Student: The target is a DUF6415 family natural product biosynthesis protein from Streptomyces: MDWKQVYRSLDRLLGEDDHPQPTHIDHDAAEELAQRFRGAVMQLVHRGLRDDADRDPEAARLIALARELRDEELPSGAQQALGLLRRLGAVTVELVDRLESMGIIEGVSKC

The starting minibinder is: MTKEELKKAIKEFLEEMDKNPEENIKEIKEILKEILESLDKTDDEDDILIGAIIFFVLFVEYIAIILA

Folding the sequences together gives this model.
């Protein structure tokens, strides 16, 4: 899979840290997103652990942080809920990048 | 999450975004189309998982934009 352009675009998008305060959030959409996101995060953690990713101190740190963020309840306030989901996303992307650099997953492939 | 479920979710999201063709959403839409094309080329569980993660991150960013 050719994720190189996607990673570059995503990294640029996340690097733009201009967060206007949300005025309204669809509570049902946020709750559904959080549930799906937490599931995907734990699948990534288990994928890394299958190949002993926690032998690497940085990956172990990212795994622990991802688990901590996944276990936090979604705040009822729109700004806080979005903030939690953004932090979980950032940690999860960093974990993907770390696992790719370790050769555990093949994030970029042109074959 | 299965490859088919992910593809369906991305397609539905792209349809929703077509209702609001703003410039700051255009980049998210382009990335989602790249994910969809990449998913057609793979059955690797790792690639599907990475695609799902990126989709969720982009969905969160879209929500932040429309709520701003």
């Amino acid at each position: 899979m050719d994720w190189k352009q996607v990673y570059r675009s995503l990294d640029r998008l996340l690097g733009e840290d201009d967060h206007p305060q949300p005025t309204h959030i669809d509570h049902d959409a946020a709750e559904e997103l959080a549930q799906r996101f937490r599931g995907a995060v734990m699948q990534l953690v288990h994928r890394g652990l299958r190949d002993d990713a926690d032998r690497d101190p940085e990956a172990a740190r990212l795994i622990a942080l991802a688990r901590e963020l996944r276990d936090e309840e979604l705040p009822s306030g729109a700004q806080q809920a979005l903030g939690l989901l953004r932090r979980l996303g950032a940690v999860t992307v960093e974990l993907v990048d770390r696992l790719e650099s370790m050769g555990i997953i093949e994030g970029v492939s042109k074959c | 999450m299965t490859k088919e479920e992910l593809k369906k979710a991305i397609k539905e999201f792209l349809e929703e975004m077509d209702k609001n063709p703003e410039e700051n959403i255009k980049e998210i839409k382009e990335i989602l189309k790249e994910i969809l094309e990449s998913l057609d080329k793979t059955d690797d569980e790792d690639d599907i998982l990475i695609g799902a993660i990126i989709f969720f991150v982009l969905f969160v960013e879209y929500i932040a934009i429309i709520l701003a």

Where do they meet?

Tutor: The binder's second helix lies along target W3, V6, S9, R12 and L13. Its third runs from target R47 and L44, past F37 and L33, to the loop around T23. All structures and binding effects here are computed predictions, not experimental findings.

Student: Taking changes as binder residues, is binding preserved, improved or reduced with I28V and F56P?

Tutor: Greatly reduced, the prediction says. In the baseline, our best design so far, I28 touches target L13 and F56 rests against target L33, R36, F37 and A40. This candidate cannot be placed reliably. Proline probably disrupts the third helix, though I28V may contribute.

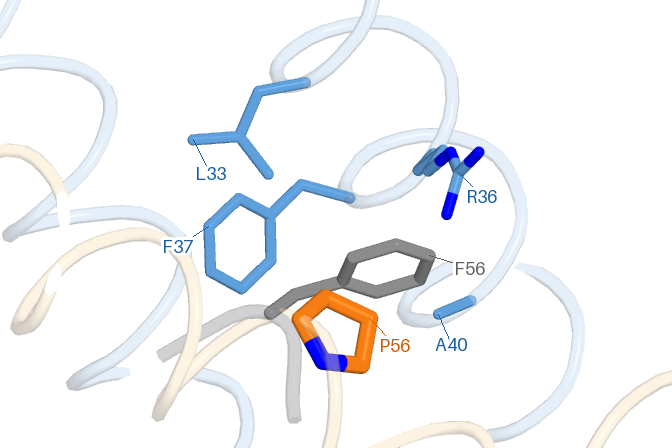
F56P near target L33, R36, F37 and A40, with the old side chain gray, the new one orange and target residues blue. Dashes in these pictures mark polar contacts in a single prediction; only those that persist from model to model count as bonds in the text.

Student: Are D46E and F59P likely to hurt the interaction?

Tutor: Yes, they are predicted to hurt it badly. Binder D46 forms a salt bridge with target R47, and F59 touches target L33. No dependable complex emerges. Glutamate keeps the charge, so the likelier culprit is proline, which cannot donate a helical backbone hydrogen bond.

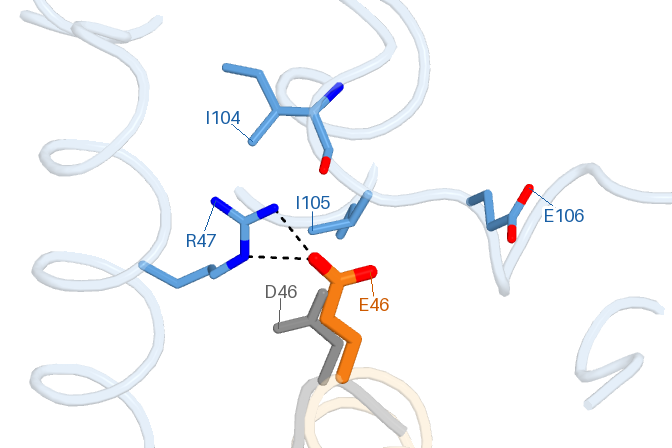
D46E near target R47, I104, I105 and E106.

Student: Explain what E27L and F56Y do.

Tutor: They enhance predicted binding and become the baseline. Binder position 27 trades a salt bridge with target R12 for packing against R12 and L13. Y56 keeps the phenylalanine's contacts while adding a hydroxyl. Either change could be responsible.

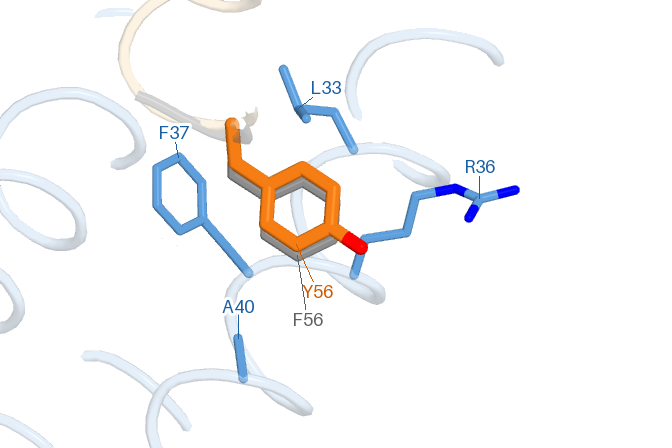
F56Y near target L33, R36, F37 and A40.

Student: Y56L, E61R, I65M and A68L would impair recognition. True?

Tutor: True, modelled recognition is severely impaired, with no trustworthy placement. The binder loses its ring at 56, and E61, which paired with target R86, becomes a positive residue that could repel it. Positions 65 and 68 sat by target P20. Blame cannot be divided among these changes.

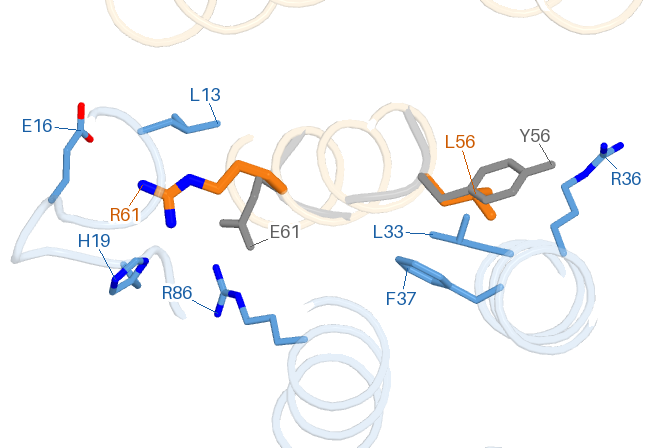
Y56L and E61R laid onto the earlier pose, near target L13, E16, H19, L33, R36, F37 and R86.

Student: Does binding get worse or better with L39E and I54A?

Tutor: Much worse, by prediction. Binder I54 rests against target V6, Y7 and L10, and alanine would probably leave a gap there. L39 has no consistent target contact, but a charge might disturb the binder's own fold. The candidate finds no convincing position.

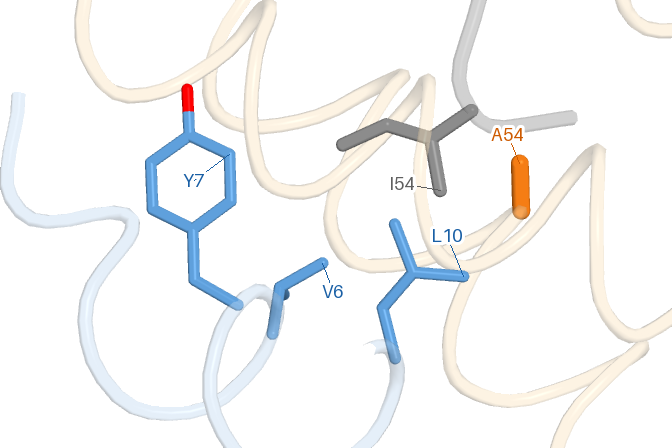
I54A laid onto the earlier pose, near target V6, Y7 and L10.

Student: Suppose I introduce L67N. What happens?

Tutor: Predicted binding increases, and this becomes the baseline. Binder L67 leaned on target I25, whereas N67 hydrogen-bonds with target H24 and makes backbone hydrogen bonds with T23. This change stands alone, so a small polar residue appears to suit that loop better than a greasy one.

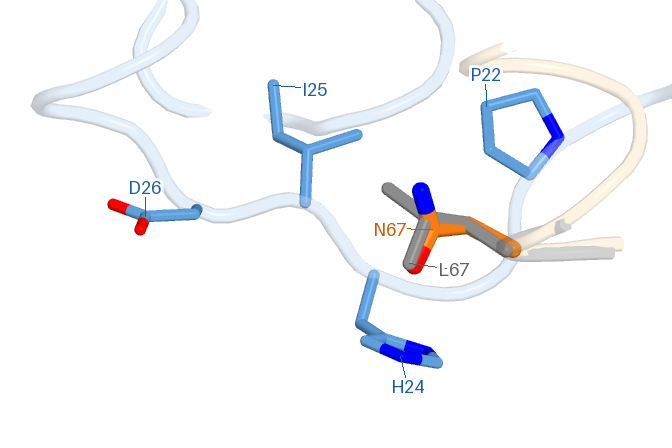
L67N near target P22, H24, I25 and D26.

Student: Is binding preserved, improved or reduced with I31K?

Tutor: Sharply reduced in the model. Binder I31 lay against target S9 and L13. Lysine makes no lasting contact, and the binder sits differently. A long, charged side chain seems ill suited to that spot.

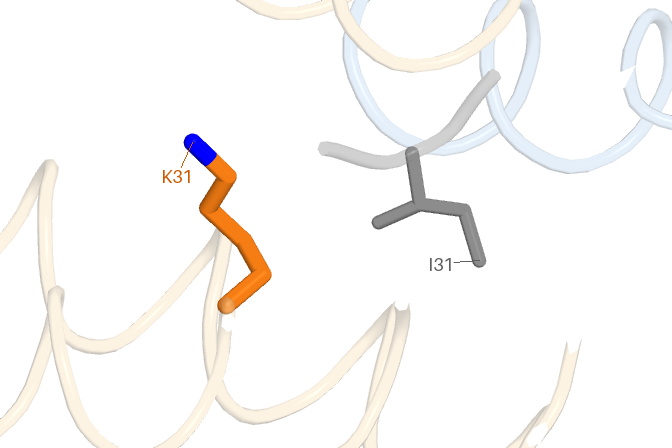
I31K with the old binder laid onto the new pose, where no target residue is close enough to draw.

Student: Is I53M likely to hurt?

Tutor: Yes, it is expected to hurt. Binder I53 touches target L44 and T92, while methionine keeps only T92. Both side chains are hydrophobic, so the unbranched shape probably fits this pocket less well.

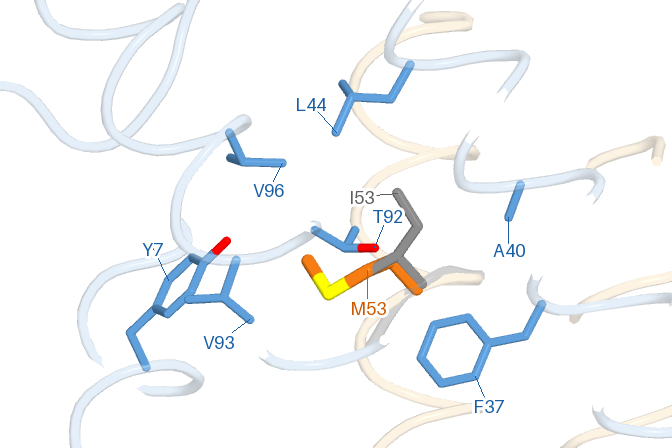
I53M near target Y7, F37, A40, L44, T92, V93 and V96.

Student: Explain what I50V and I53L do.

Tutor: They leave predicted binding about unchanged, so the baseline stays. Binder L53 keeps target L44 and T92 and also reaches F37, A40 and V41. The shorter V50 keeps target V96 but loses W3. A gain and a loss may be cancelling.

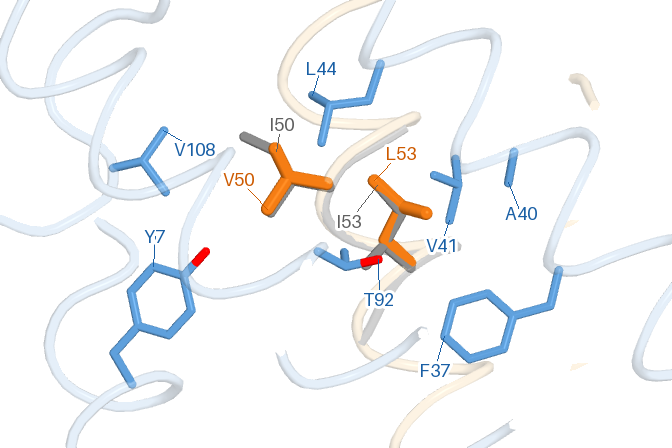
I53L and I50V near target Y7, F37, A40, V41, L44, T92 and V108.

Student: L27E with I53L would impair recognition. True?

Tutor: Not true; computed recognition improves, and both are carried forward. Binder L53 again spreads across target F37, A40 and V41, now with I50 intact. The restored E27 touches target L13 but sits near the like-charged E16. Leucine's fuller fit is a plausible explanation, although it is not isolated.

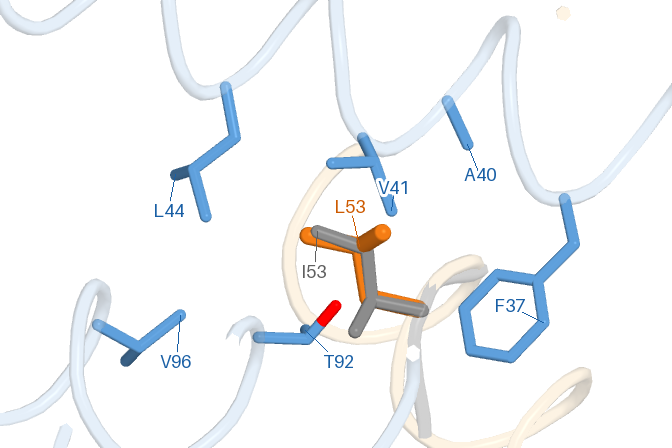
I53L near target F37, A40, V41, L44, T92 and V96.

Student: Is binding worse or better with I35V and L49A?

Tutor: Far worse, according to the prediction. Binder V35 keeps target W3 but no longer reaches V6. L49 lay against target Q43 and L44, while alanine only grazes Q43. Both changes remove hydrophobic bulk, and either could matter.

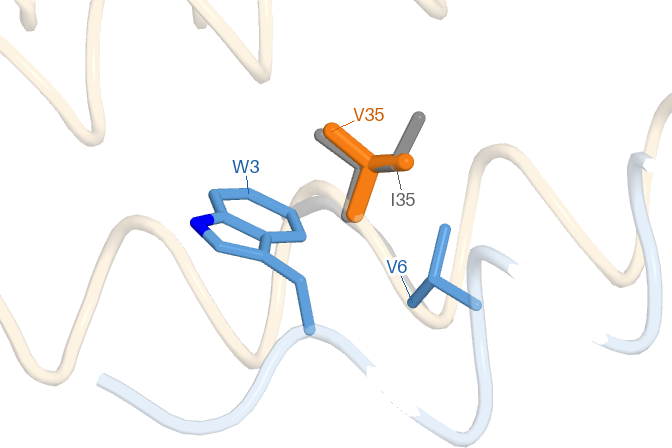
I35V near target W3 and V6.

Student: What happens if I introduce F59L?

Tutor: Predicted binding stays about put, and the baseline keeps F59. Leucine touches target L33 as phenylalanine does, which suggests this contact needs no aromatic ring.

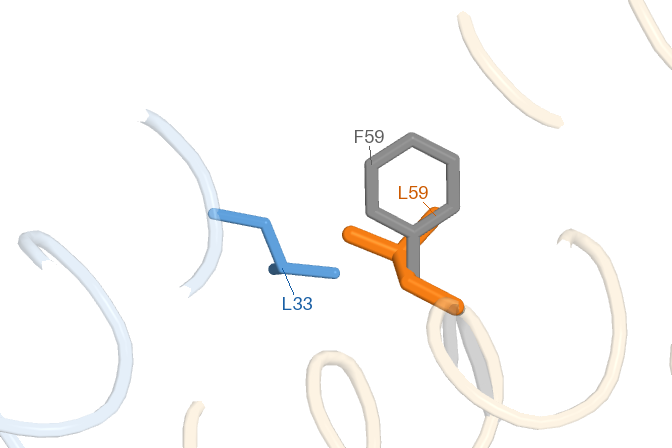
F59L near target L33.

Student: Do I31V and E34R preserve, improve or reduce binding?

Tutor: They roughly preserve it in the model, and neither is kept. Binder position 31 shifts its contact from target S9 to V6. R34 still touches target Q5 but lacks the glutamate's hydrogen bond. Unlike lysine, valine keeps 31 compact and nonpolar, which may be why it is tolerated.

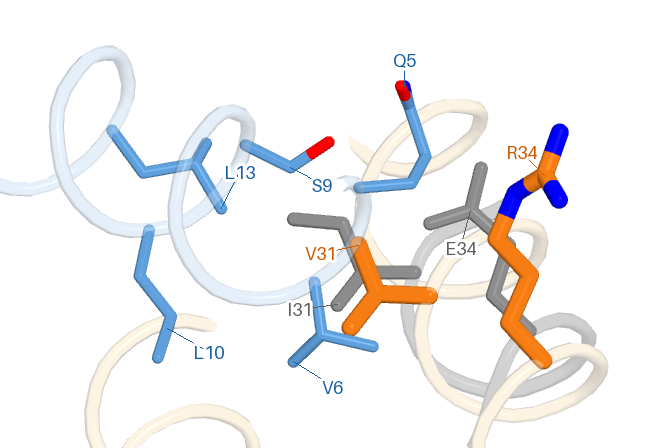
I31V and E34R near target Q5, V6, S9, L10 and L13.

Student: Are S38E and Y56N likely to hurt?

Tutor: Yes, the predicted damage is large. Binder E38 keeps target M1 and W3 and gains a hydrogen bond to the backbone of D2. However, N56 retains only target F37, giving up L33, R36 and A40. Losing the ring's coverage is the likelier cause, though E38 also puts a negative charge beside an aspartate.

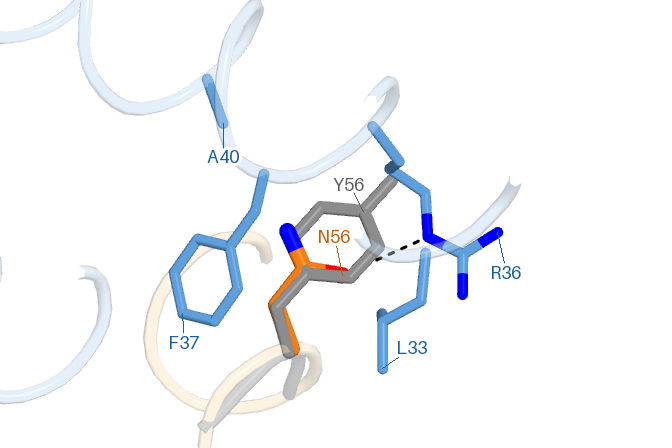
Y56N near target L33, R36, F37 and A40.

Student: Explain what M1Y and E27D do.

Tutor: They strongly impair modelled binding. Binder M1 only brushed target Q43, and Y1 hydrogen-bonds to the backbone of target R36. The shorter D27 loses target L13 while staying near the negative E16. That may be unfavorable, but the contacts don't readily explain so large a drop.

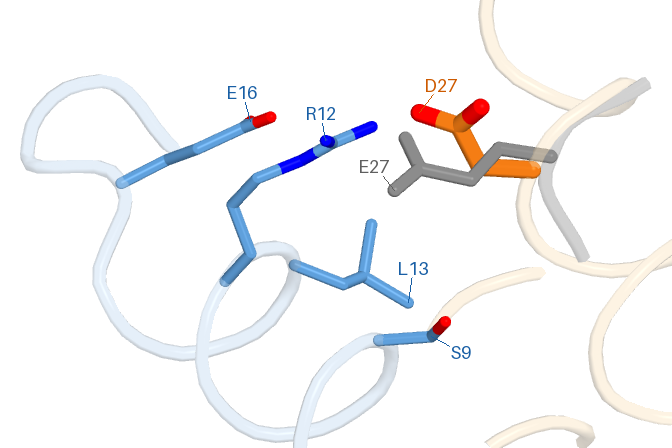
E27D near target S9, R12, L13 and E16.

Student: M17A, D47Q, F55Y and A68S would impair recognition. True?

Tutor: Not true; predicted recognition improves, and these all enter the baseline. Binder Q47 still touches target M1 and W3, without the aspartate's hydrogen bond to W3. Positions 17 and 55 have no regular target contact before or after, and 68 still just skims the target loop. Binder D46 regains target I105, but the contacts offer no clear cause.

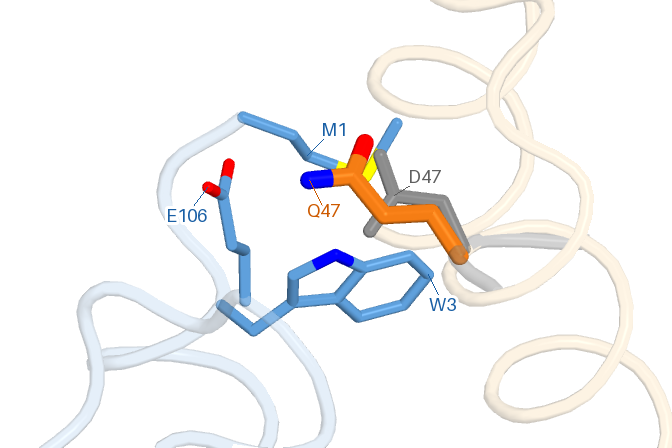
D47Q near target M1, W3 and E106.

Student: Does binding get worse or better with V60T?

Tutor: Most likely neither, by prediction, so V60 stays. Valine touches target F37 and L85, while threonine keeps only L85. Their similar branched shapes may make the swap tolerable.

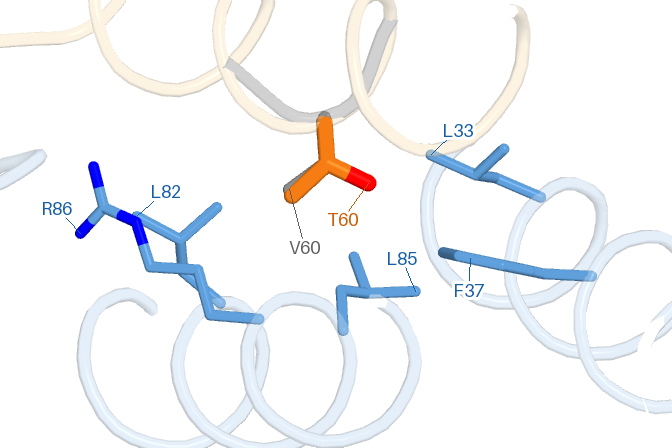
V60T near target L33, F37, L82, L85 and R86.

Student: And if I introduce Y56S and S68L?

Tutor: Expected binding decreases steeply. Of the tyrosine's partners, binder S56 keeps only target F37. L68 now presses against target P20 and P22, while binder N67 loses its backbone hydrogen bonds with target T23. Both the missing ring and the altered loop contact could contribute.

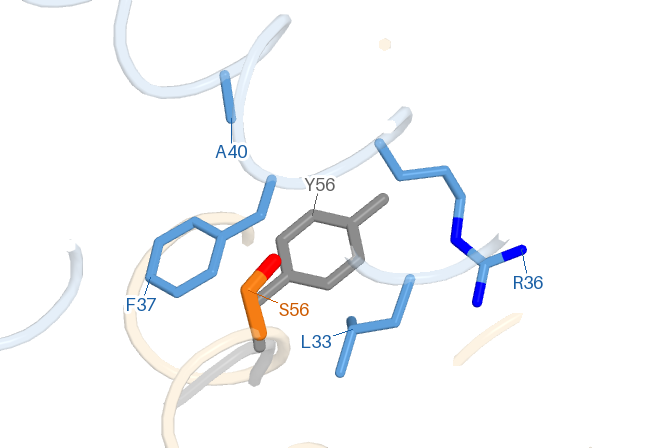
Y56S near target L33, R36, F37 and A40.

Student: Which design comes out best overall?

Tutor: The baseline carrying M17A, D47Q, I53L, F55Y, F56Y, L67N and A68S. It is predicted to bind far better than the start, with a confidently modelled interface: MTKEELKKAIKEFLEEADKNPEENIKEIKEILKEILESLDKTDDEDQILIGALIYYVLFVEYIAIINS

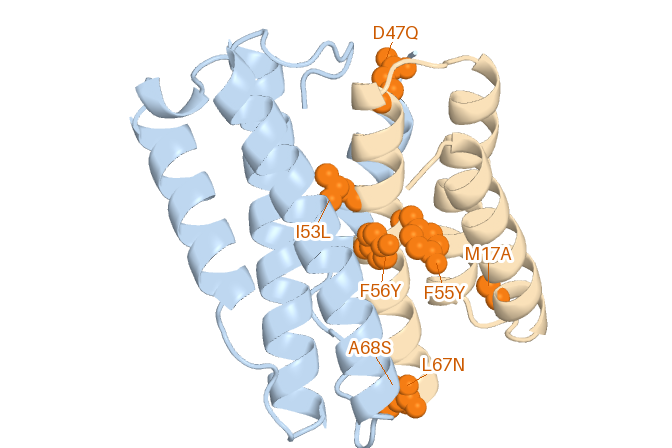
The whole final complex, with the target pale blue, the binder pale orange and side chains that differ from the start as orange spheres.

Student: So what does this target want from a binder?

Tutor: The predictions favor an unbroken third helix with a well-filled hydrophobic face. That means leucine at binder 53 against target A40, V41, L44 and T92, and an aromatic ring at 56 across target L33, R36, F37 and A40. They also favor keeping the bulk of binder I35, L49 and I54, although that evidence, like the evidence at 56, comes from combined changes.

Around that core, they favor a compact nonpolar residue at binder 31 and asparagine at 67 for target T23 and H24. The best design also keeps acidic residues at 27, 46 and 61, paired with target R12, R47 and R86. Binder 59 tolerates leucine, and 60 tolerates threonine.

The clearest things to avoid are lysine at 31 and methionine at 53. Prolines in the third helix, nonaromatic residues at 56, aspartate at 27 and arginine at 61 also appear only in candidates predicted to bind much worse, though always alongside other changes.